# Antibody mutations at the surface of heat shock protein 15

An aspartate on a helix of bacterial heat shock protein 15 marks this site, beside a leucine and a short strand. The binder is an antibody Fv. Nothing here is measured: the structures and the effects of mutations are all computed predictions.

Target sequence: MPSDVEAIRLDKWLWAARFYKTRSLASDAINGGKVHVNGQRTKAAKDIKIGTEITINKNGYTWHIAVTALTGQRRPAKEADLLYQETPESHNKRQHQIQAEREQKELLGFSGIDHKPNKKDRRLIHRFKHS

Starting design: VH: QVQLQESGPGLVKPSETLSLTCTVSGFSILTSQLHWVRQAPGKGLEWLGVISYSGSTSYNTPFTSRLTISVDTSKNQFSLKLSSVTAADTAVYYCARFSITSSDHWGQGTLVTVSS VL: EIVLTQSPDFQSVTPKEKVTITCRASQSVIDNLHWYQQKPDQSPKLLIKHATTLESGIPSRFSGSGSGTDFTLTINSLEAEDAATYYCQQQQSLPYTFGQGTKLEIK

Predicted complex (target, then binder):
């Protein structure tokens, strides 16, 4: 997907890439310190470019991504993942955390030894990014 | 240990379809945009196209009518099909993940020869 | 489509000398211009990303400069192992494109 702008505000890009449902939610997350640019706290009006590294803390999980395309328009979910690329390290760390939390619940016996993880449990992990 | 490895037939007849698979290990393709690049013998690098983990694609203009890139997330693989090949499609084909925040990863490349 | 034109196409150089390779883009790529080295029968290897950032593990004799449309790869004090073909690549907009390459030989 080609970029249609040279620079864009961080809050607008996060909304366009579907990390947040509204620009206001994106702005609140940035101002609340949940979103860092190039490892540093920033403002919602910060202009970003291709190659900008963004760290997003959302729903108890962390995403470390790099911007691969810019747009001023909110993209359909199908197209939104062409706007960024997550680091393998970030993905692996989050998956380890999710697996560790699942294993802890099973060991504490709440649905125990005779309950095995299923496809639904794994799919929940993928959906929280888009809420 | 991130690895990308191309596989497929090394010889394809003219007018048939060239078909290659890239097997990815050491990371999930669910994080990645994955690319195909080729290089004809003695020539430069030519970008062919990209696929996202959700299946979104973009192809280089000369290939839009002949090129299909697809992904199989359950196998951690992505594939290239190039239809109606000619001798001009003889090349080393690479799969790659381009770095934005980490290292580039390229397969070793596989030579595909188009010959009667 | 953004066309990248490298100069020179070919250069034969003496070890320890400074080498400069240029890449000109047909329209601005801002700083989304990357440099690759390719030795015979090998995959391309990233040297410089975003015009100026040296990739981890690449010797400091390599450097990059420029922005917009005019970019330069510099090799200070050339080593024999630097004999290779060098490509610039832009990732500002799809389709991504490479320069035609610069073949560097050591005398």
């Amino acid at each position: 997907m080609p970029s249609d702008v040279e620079a864009i505000r961080l809050d607008k890009w996060l909304w366009a890439a579907r990390f947040y449902k509204t620009r206001s939610l994106a702005s609140d997350a940035i101002n609340g310190g949940k979103v860092h640019v190039n490892g540093q706290r920033t403002k919602a009006a910060k202009d970003i470019k291709i190659g900008t590294e963004i760290t997003i803390n959302k729903n108890g999980y962390t995403w470390h991504i790099a911007v691969t395309a810019l747009t001023g328009q909110r993209r359909p979910a199908k197209e939104a993942d062409l706007l960024y690329q997550e680091t393998p390290e970030s993905h692996n760390k989050r998956q380890h955390q999710i697996q560790a939390e699942r294993e802890q619940k099973e060991l504490l016996g709440f649905s125990g030894i005779d309950h095995k993880p299923n496809k639904k449990d794994r799919r929940l992990i993928h959906r929280f990014k888009h809420s | 240990q991130v690895q990308l490895q191309e596989s497929g037939p090394g010889l394809v007849k003219p007018s048939e379809t060239l078909s290659l698979t890239c097997t990815v290990s050491g990371f999930s393709i669910l994080t990645s945009q994955l690319h195909w690049v080729r290089q004809a013998p003695g020539k430069g690098l030519e970008w062919l196209g990209v696929i996202s983990y959700s299946g979104s694609t973009s192809y280089n203009t000369p290939f839009t009518s002949r090129l299909t890139i697809s992904v199989d997330t359950s196998k951690n693989q992505f594939s290239l099909k190039l239809s109606s090949v000619t001798a001009a499609d003889t090349a080393v084909y690479y799969c790659a993940r381009f770095s934005i925040t980490s290292s580039d990863h390229w397969g070793q490349g596989t030579l595909v020869t188009v010959s009667s | 489509e953004i066309v990248l034109t490298q100069s020179p196409d070919f250069q034969s150089v003496t070890p320890k000398e400074k080498v400069t390779i240029t890449c000109r883009a047909s329209q601005s790529v801002i700083d989304n211009l990357h440099w690759y080295q390719q030795k015979p029968d090998q995959s391309p290897k990233l040297l410089i990303k975003h015009a100026t950032t040296l990739e981890s593990g690449i010797p400091s004799r390599f450097s990059g400069s420029g922005s917009g449309t005019d970019f330069t790869l510099t090799i200070n004090s050339l080593e024999a192992e630097d004999a290779a073909t060098y490509y610039c690549q832009q990732q500002q907009s799809l389709p991504y494109t490479f320069g035609q390459g610069t073949k560097l030989e050591i005398k």

Antibody residues carry H: for the heavy chain or L: for the light chain, and target residues have no prefix. Numbering runs sequentially along each chain. Each mutant is made from, and compared with, the best design so far.

## H:S52T/H:I100F

H:Ser52 in CDR-H2 hydrogen-bonds to Asp81, and H:Ile100 in CDR-H3 rests against Gly51, Ala66 and Thr68. What happens when they become threonine and phenylalanine?

Prediction: Predicted affinity increases, and both mutations are kept. H:Thr52 retains the hydrogen bond and also presses against Asp81 and Leu82, plausibly through its extra methyl group. H:Phe100 lies against Ile50 and Thr68. Fuller packing may explain the gain, though this mutant cannot separate the two contributions.

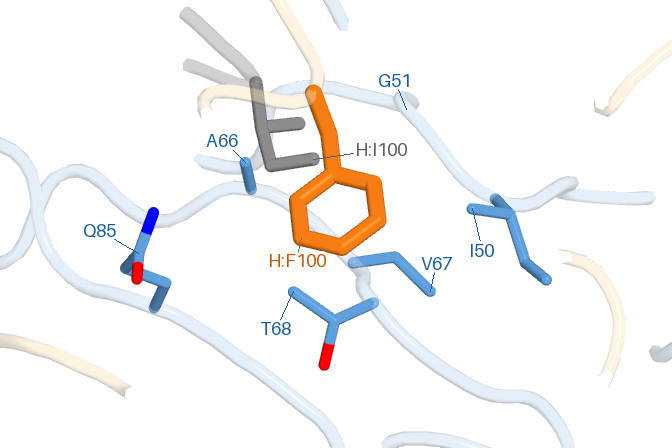
H:I100F near Ile50, Ala66 and Thr68, with the old side chain gray, the new one orange and target residues blue. These views use one predicted model apiece and draw its polar contacts as dashes; the description keeps to bonds found in a majority of the models.

## H:Q33V

H:Gln33 in CDR-H1 hydrogen-bonds to Thr68 and to the backbone of Asp81, Leu82 and Tyr84. How does valine fare here?

Prediction: Predicted binding is far weaker, and glutamine stays. The mutant cannot be placed reliably on the target. Valine's short, nonpolar side chain presumably cannot replace the amide's network of hydrogen bonds.

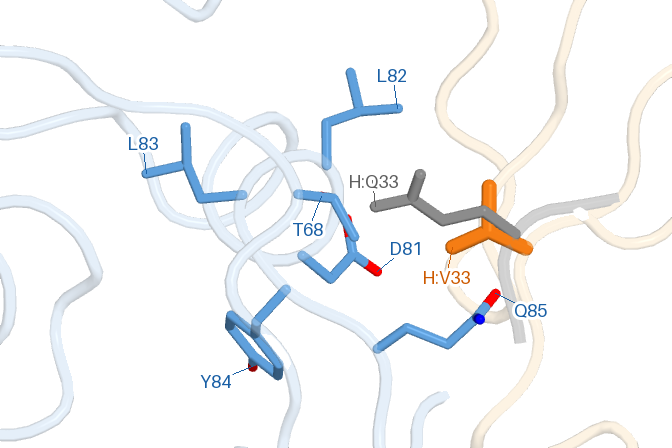
H:Q33V laid onto the earlier pose, beside Thr68, Asp81, Leu82 and Tyr84.

## L:Q91E/L:Q92Y

In CDR-L3, L:Gln91 grazes Ile50 and Thr68, and L:Gln92 grazes Ile50. What do glutamate and tyrosine do in their places?

Prediction: The mutant ranks far lower and is dropped. Its position on the target is uncertain, so contacts cannot explain the result. A partly buried charge or an oversized ring could be responsible.

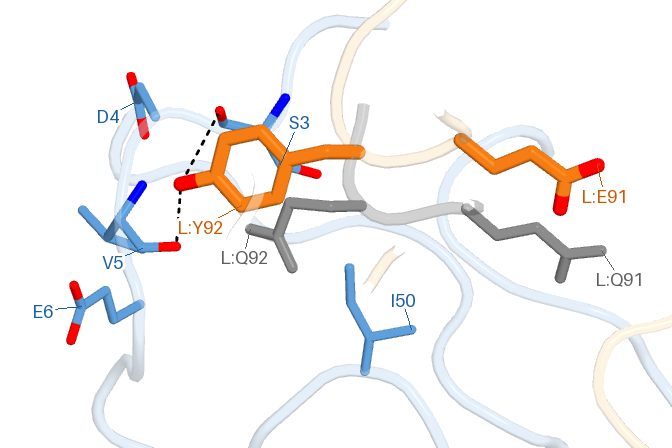
L:Q91E/L:Q92Y with Ile50 and the stretch from Ser3 to Glu6.

## L:Q91N/L:L94R

L:Gln91 only brushes Ile50 and Thr68, while L:Leu94 has no consistent target contact. What follows from asparagine and arginine at these positions?

Prediction: Predicted affinity is about unchanged, and neither mutation is kept. L:Arg94 hydrogen-bonds to the Leu82 backbone, and L:Asn91 lightly touches Ile50. The new bond may be worth little, or the asparagine may offset it.

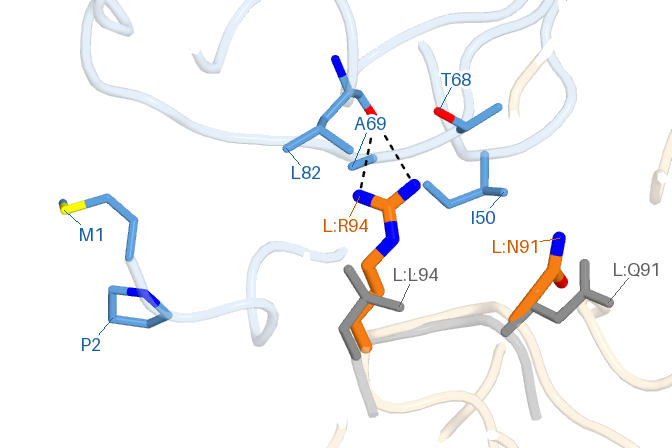
L:Q91N/L:L94R with Ile50, Thr68 and Leu82.

## H:S32K

H:Ser32 in CDR-H1 just reaches Gln85. What is the effect of lysine?

Prediction: The mutation is predicted to weaken binding greatly and is discarded. H:Lys32 lies against Gln85 and H:Thr31 gains contacts, but H:Arg97 loses its packing with Gln85 and Pro88 and its bond to the Glu86 backbone. The long, positive lysine may displace the like-charged arginine.

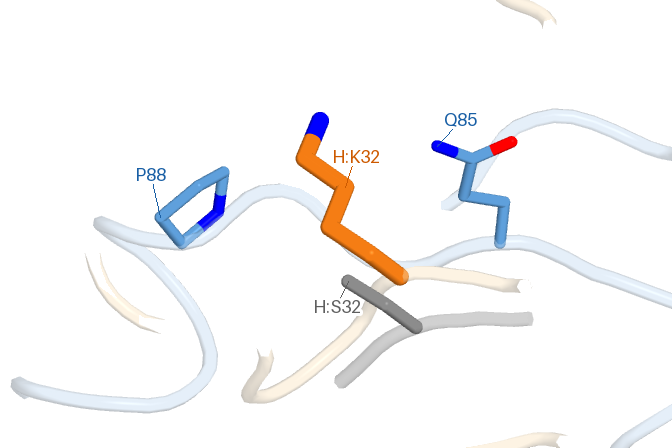
H:S32K beside Gln85 and Pro88.

## H:L30I/L:H50F

H:Leu30 in CDR-H1 rests on His91, and L:His50 in CDR-L2 skims Ile50 and Gly51. How do isoleucine and phenylalanine compare?

Prediction: The two designs rank about level, so the earlier one stands. H:Ile30 still meets His91, and L:Phe50 sits more closely on Ile50 and Gly51. However, H:Thr31 loses a backbone-to-backbone hydrogen bond with Glu86, which may cancel the added packing.

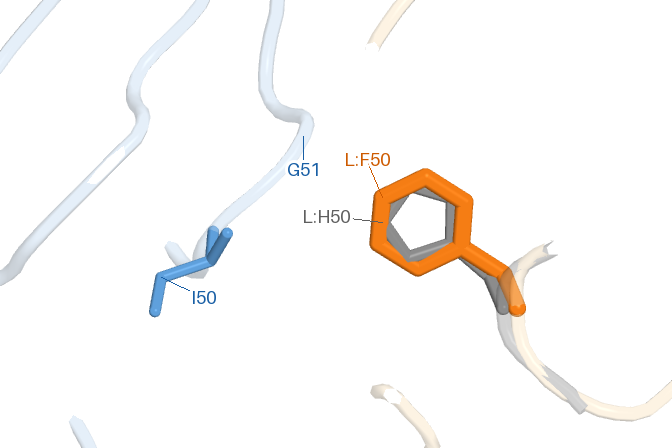
L:H50F beside Ile50 and Gly51.

## H:S103I

H:Ser103 in CDR-H3 makes no lasting contact with the target. What happens with isoleucine?

Prediction: This mutant scores above the best design so far and replaces it. H:Ile103 has no regular target contact either, but the antibody's pose shifts. H:Ser28 now meets Pro88 and H:Thr31 rearranges its hydrogen bonding along Gln85 and Glu86, while H:Gln33 gives up its Thr68 packing and its Asp81 bond. The benefit seems indirect, perhaps arising from the shape of the loop.

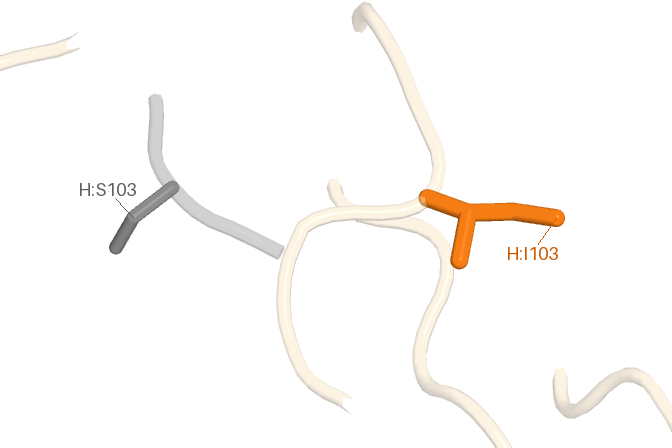
H:S103I with the old binder laid onto the new pose and no target residue near enough to draw.

## H:S56R

H:Ser56 in CDR-H2 hydrogen-bonds to Asp81 and the Lys78 backbone, and it touches Leu82. How does arginine fare here?

Prediction: Predicted affinity decreases sharply, so serine remains. No dependable arrangement of the complex emerges. Although arginine can pair with aspartate, it is probably too large for a spot so close to the helix, and Lys78 may repel it.

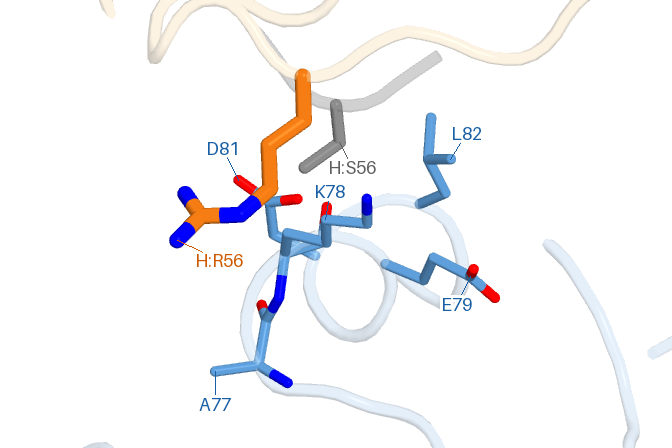
H:S56R with Lys78, Asp81 and Leu82.

## H:F98I/H:S99Y

In CDR-H3, H:Phe98 lies against Thr68 and H:Ser99 brushes Gln85. What if they become isoleucine and tyrosine?

Prediction: The pair scores far below the best design so far and is set aside. The H:Ile98 backbone bonds to Gln85 and H:Tyr99 reaches Pro88, but position 98 no longer packs against Thr68. CDR-H1 also loses hydrogen bonds to the backbone of Tyr84 and Glu86, suggesting that the altered loop unsettles its neighbour.

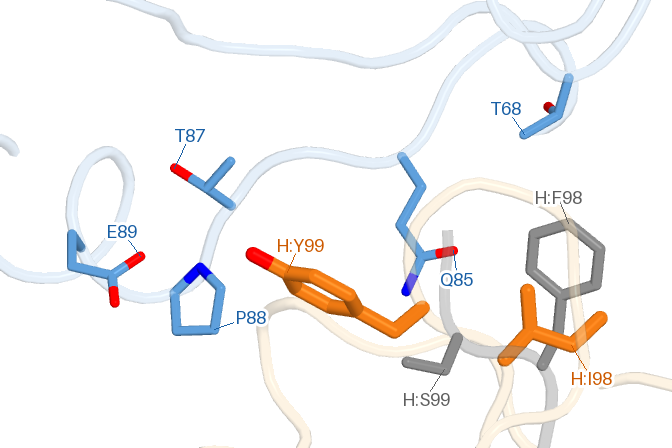
H:F98I/H:S99Y with Thr68, Gln85 and Pro88.

## H:S58Q/L:L94V

H:Ser58 in CDR-H2 has glancing contact with Met1 and Leu82, as L:Leu94 now does with Met1 and Pro2. What do glutamine and valine bring?

Prediction: Predicted binding stays much the same, and neither is carried forward. H:Gln58 settles against Pro2 and Leu82, while L:Val94 grazes Ser3. Contacts with the probably mobile end of the target chain may count for little.

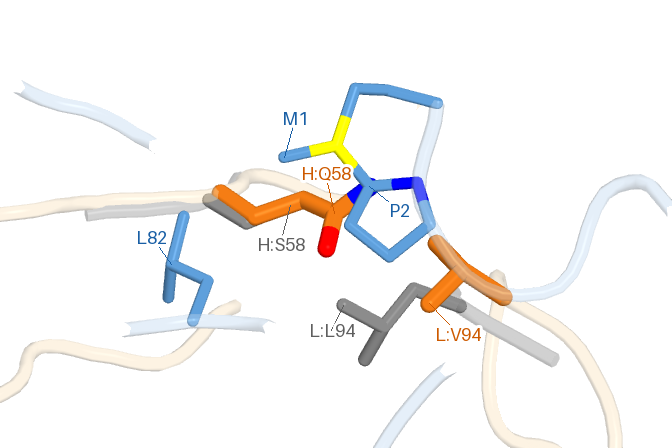
H:S58Q/L:L94V with Met1, Pro2 and Leu82.

## H:F98Y/L:L94R

H:Phe98 rests on Thr68, and L:Leu94 skims Met1 and Pro2. How does the design respond to tyrosine and arginine?

Prediction: Predicted binding is stronger, and both mutations are kept. H:Tyr98 preserves the Thr68 contact, L:Arg94 hydrogen-bonds to the Leu82 backbone, and H:Ser58 closes on Leu82. The same arginine brings no net gain alongside L:Q91N, so the benefit could come from the tyrosine, from the arginine in its new setting, or from both.

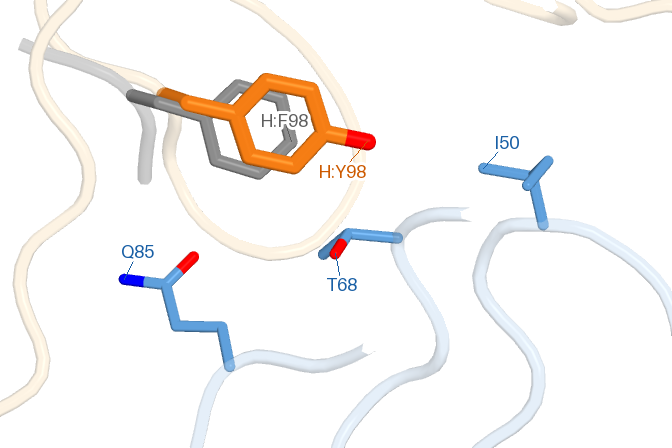
H:F98Y with Ile50, Thr68 and Gln85.

## H:F100I

H:Phe100 now lies across Ala66, Gln85 and Thr87, with its backbone bonded to Gln85. What does a return to isoleucine do?

Prediction: Predicted affinity decreases, and phenylalanine stays. H:Ile100 keeps the backbone bond but loses the packing, and H:Tyr53 no longer rests on His91. This single mutation suggests that the broad ring itself matters, covering the strands and steadying nearby loops.

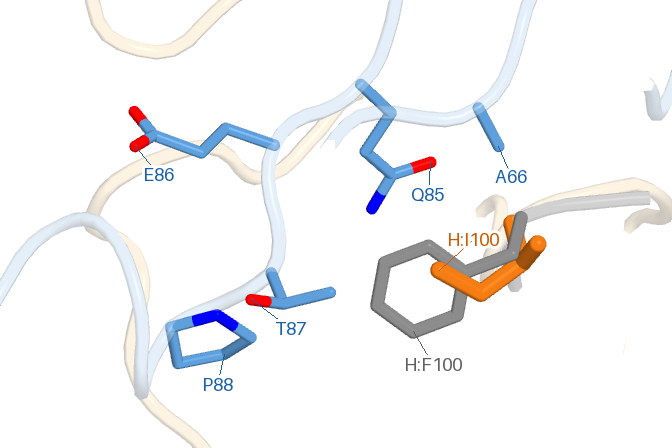
H:F100I with Ala66, Gln85 and Thr87.

## H:F100T/L:I30S

H:Phe100 covers Ala66, Gln85 and Thr87, while L:Ile30 in CDR-L1 leans on Glu6. What happens with threonine and serine?

Prediction: The mutant ranks lower and is not retained. H:Thr100 only grazes Ala66 and Gln85, and L:Ser30 hardly reaches Glu6. Both smaller side chains probably leave surface uncovered, though their shares of the loss are unknown.

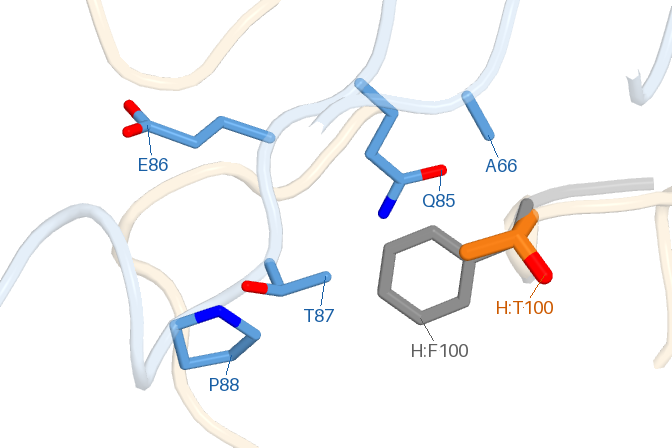
H:F100T with Ala66, Gln85 and Thr87.

## H:Y98E

H:Tyr98 sits against Thr68. How does glutamate compare?

Prediction: Glutamate is predicted to weaken binding, so tyrosine remains. H:Glu98 makes only faint contact with Thr68 and Gln85. H:Thr101 gains packing with Ile50 and Thr68, but H:Ser28 and H:Leu30 lose theirs with Pro88 and His91. A flexible, charged side chain seems a poor substitute for the ring.

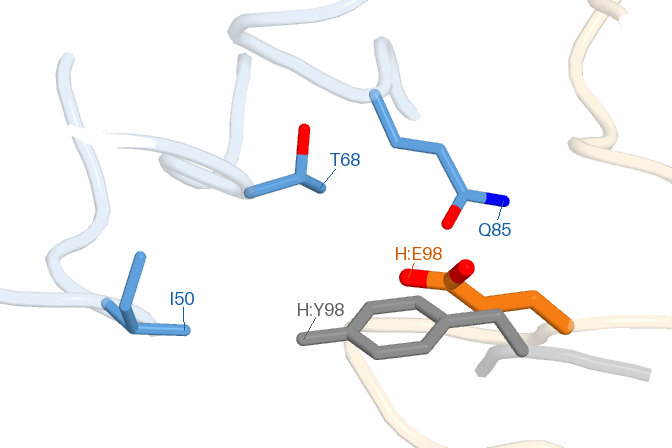
H:Y98E with Ile50, Thr68 and Gln85.

## H:T52H/H:Y98T

H:Thr52 hydrogen-bonds to Asp81 and nestles against it and Leu82, while H:Tyr98 contacts Thr68. What is the effect of histidine and threonine?

Prediction: Predicted binding is much weaker, and the pair is rejected. H:His52 keeps the packing without the hydrogen bond, and H:Thr98 merely brushes Gln85. Losing both the Asp81 bond and the ring on Thr68 is a likely cause, but neither mutation is tested alone.

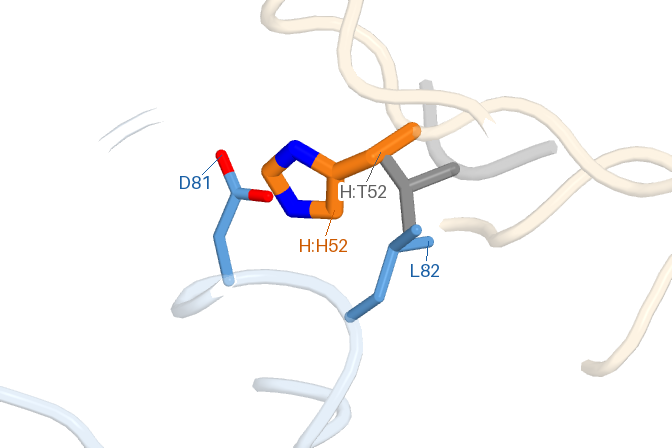
H:T52H beside Asp81 and Leu82.

## The best design overall

The best design carries H:S52T/H:F98Y/H:I100F/H:S103I/L:L94R and ranks far higher than the starting design.

Final design: VH: QVQLQESGPGLVKPSETLSLTCTVSGFSILTSQLHWVRQAPGKGLEWLGVITYSGSTSYNTPFTSRLTISVDTSKNQFSLKLSSVTAADTAVYYCARYSFTSIDHWGQGTLVTVSS VL: EIVLTQSPDFQSVTPKEKVTITCRASQSVIDNLHWYQQKPDQSPKLLIKHATTLESGIPSRFSGSGSGTDFTLTINSLEAEDAATYYCQQQQSRPYTFGQGTKLEIK

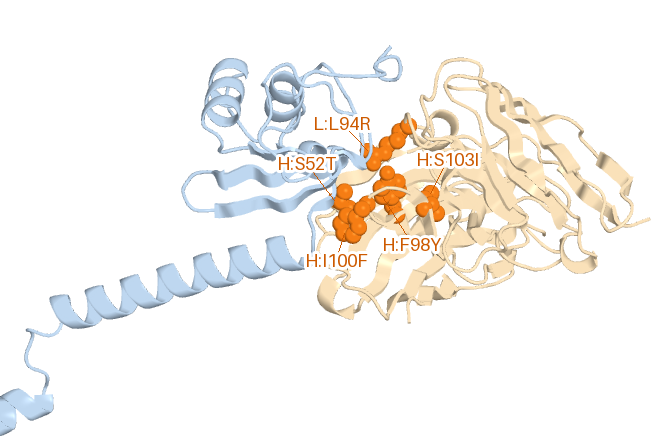
The whole final complex, with the target pale blue, the binder pale orange and side chains that differ from the start as orange spheres.

## What does this target want from a binder?

The predictions favor small hydroxyl-bearing side chains around Asp81, where H:Thr52, H:Ser54 and H:Ser56 all form hydrogen bonds. They also favor the amide of H:Gln33, which links Thr68 to the Tyr84 backbone while H:Thr31 holds Gln85 and Glu86.

In CDR-H3, aromatic rings rank highest, with H:Tyr98 on Thr68 and H:Phe100 across Ala66, Gln85 and Thr87. H:Ile103 appears to help indirectly. The light chain adds a salt bridge from L:Asp31 to Lys49, contacts with Glu6, and a bond from L:Arg94 to the Leu82 backbone, although their separate worth is untested.

The predictions disfavor long, positive side chains in place of H:Ser32 or H:Ser56, valine in place of H:Gln33, and removal of either CDR-H3 ring. The pairs L:Q91E/L:Q92Y and H:T52H/H:Y98T are also best avoided. An added contact does not by itself raise predicted affinity, especially when existing hydrogen bonds are lost along the way.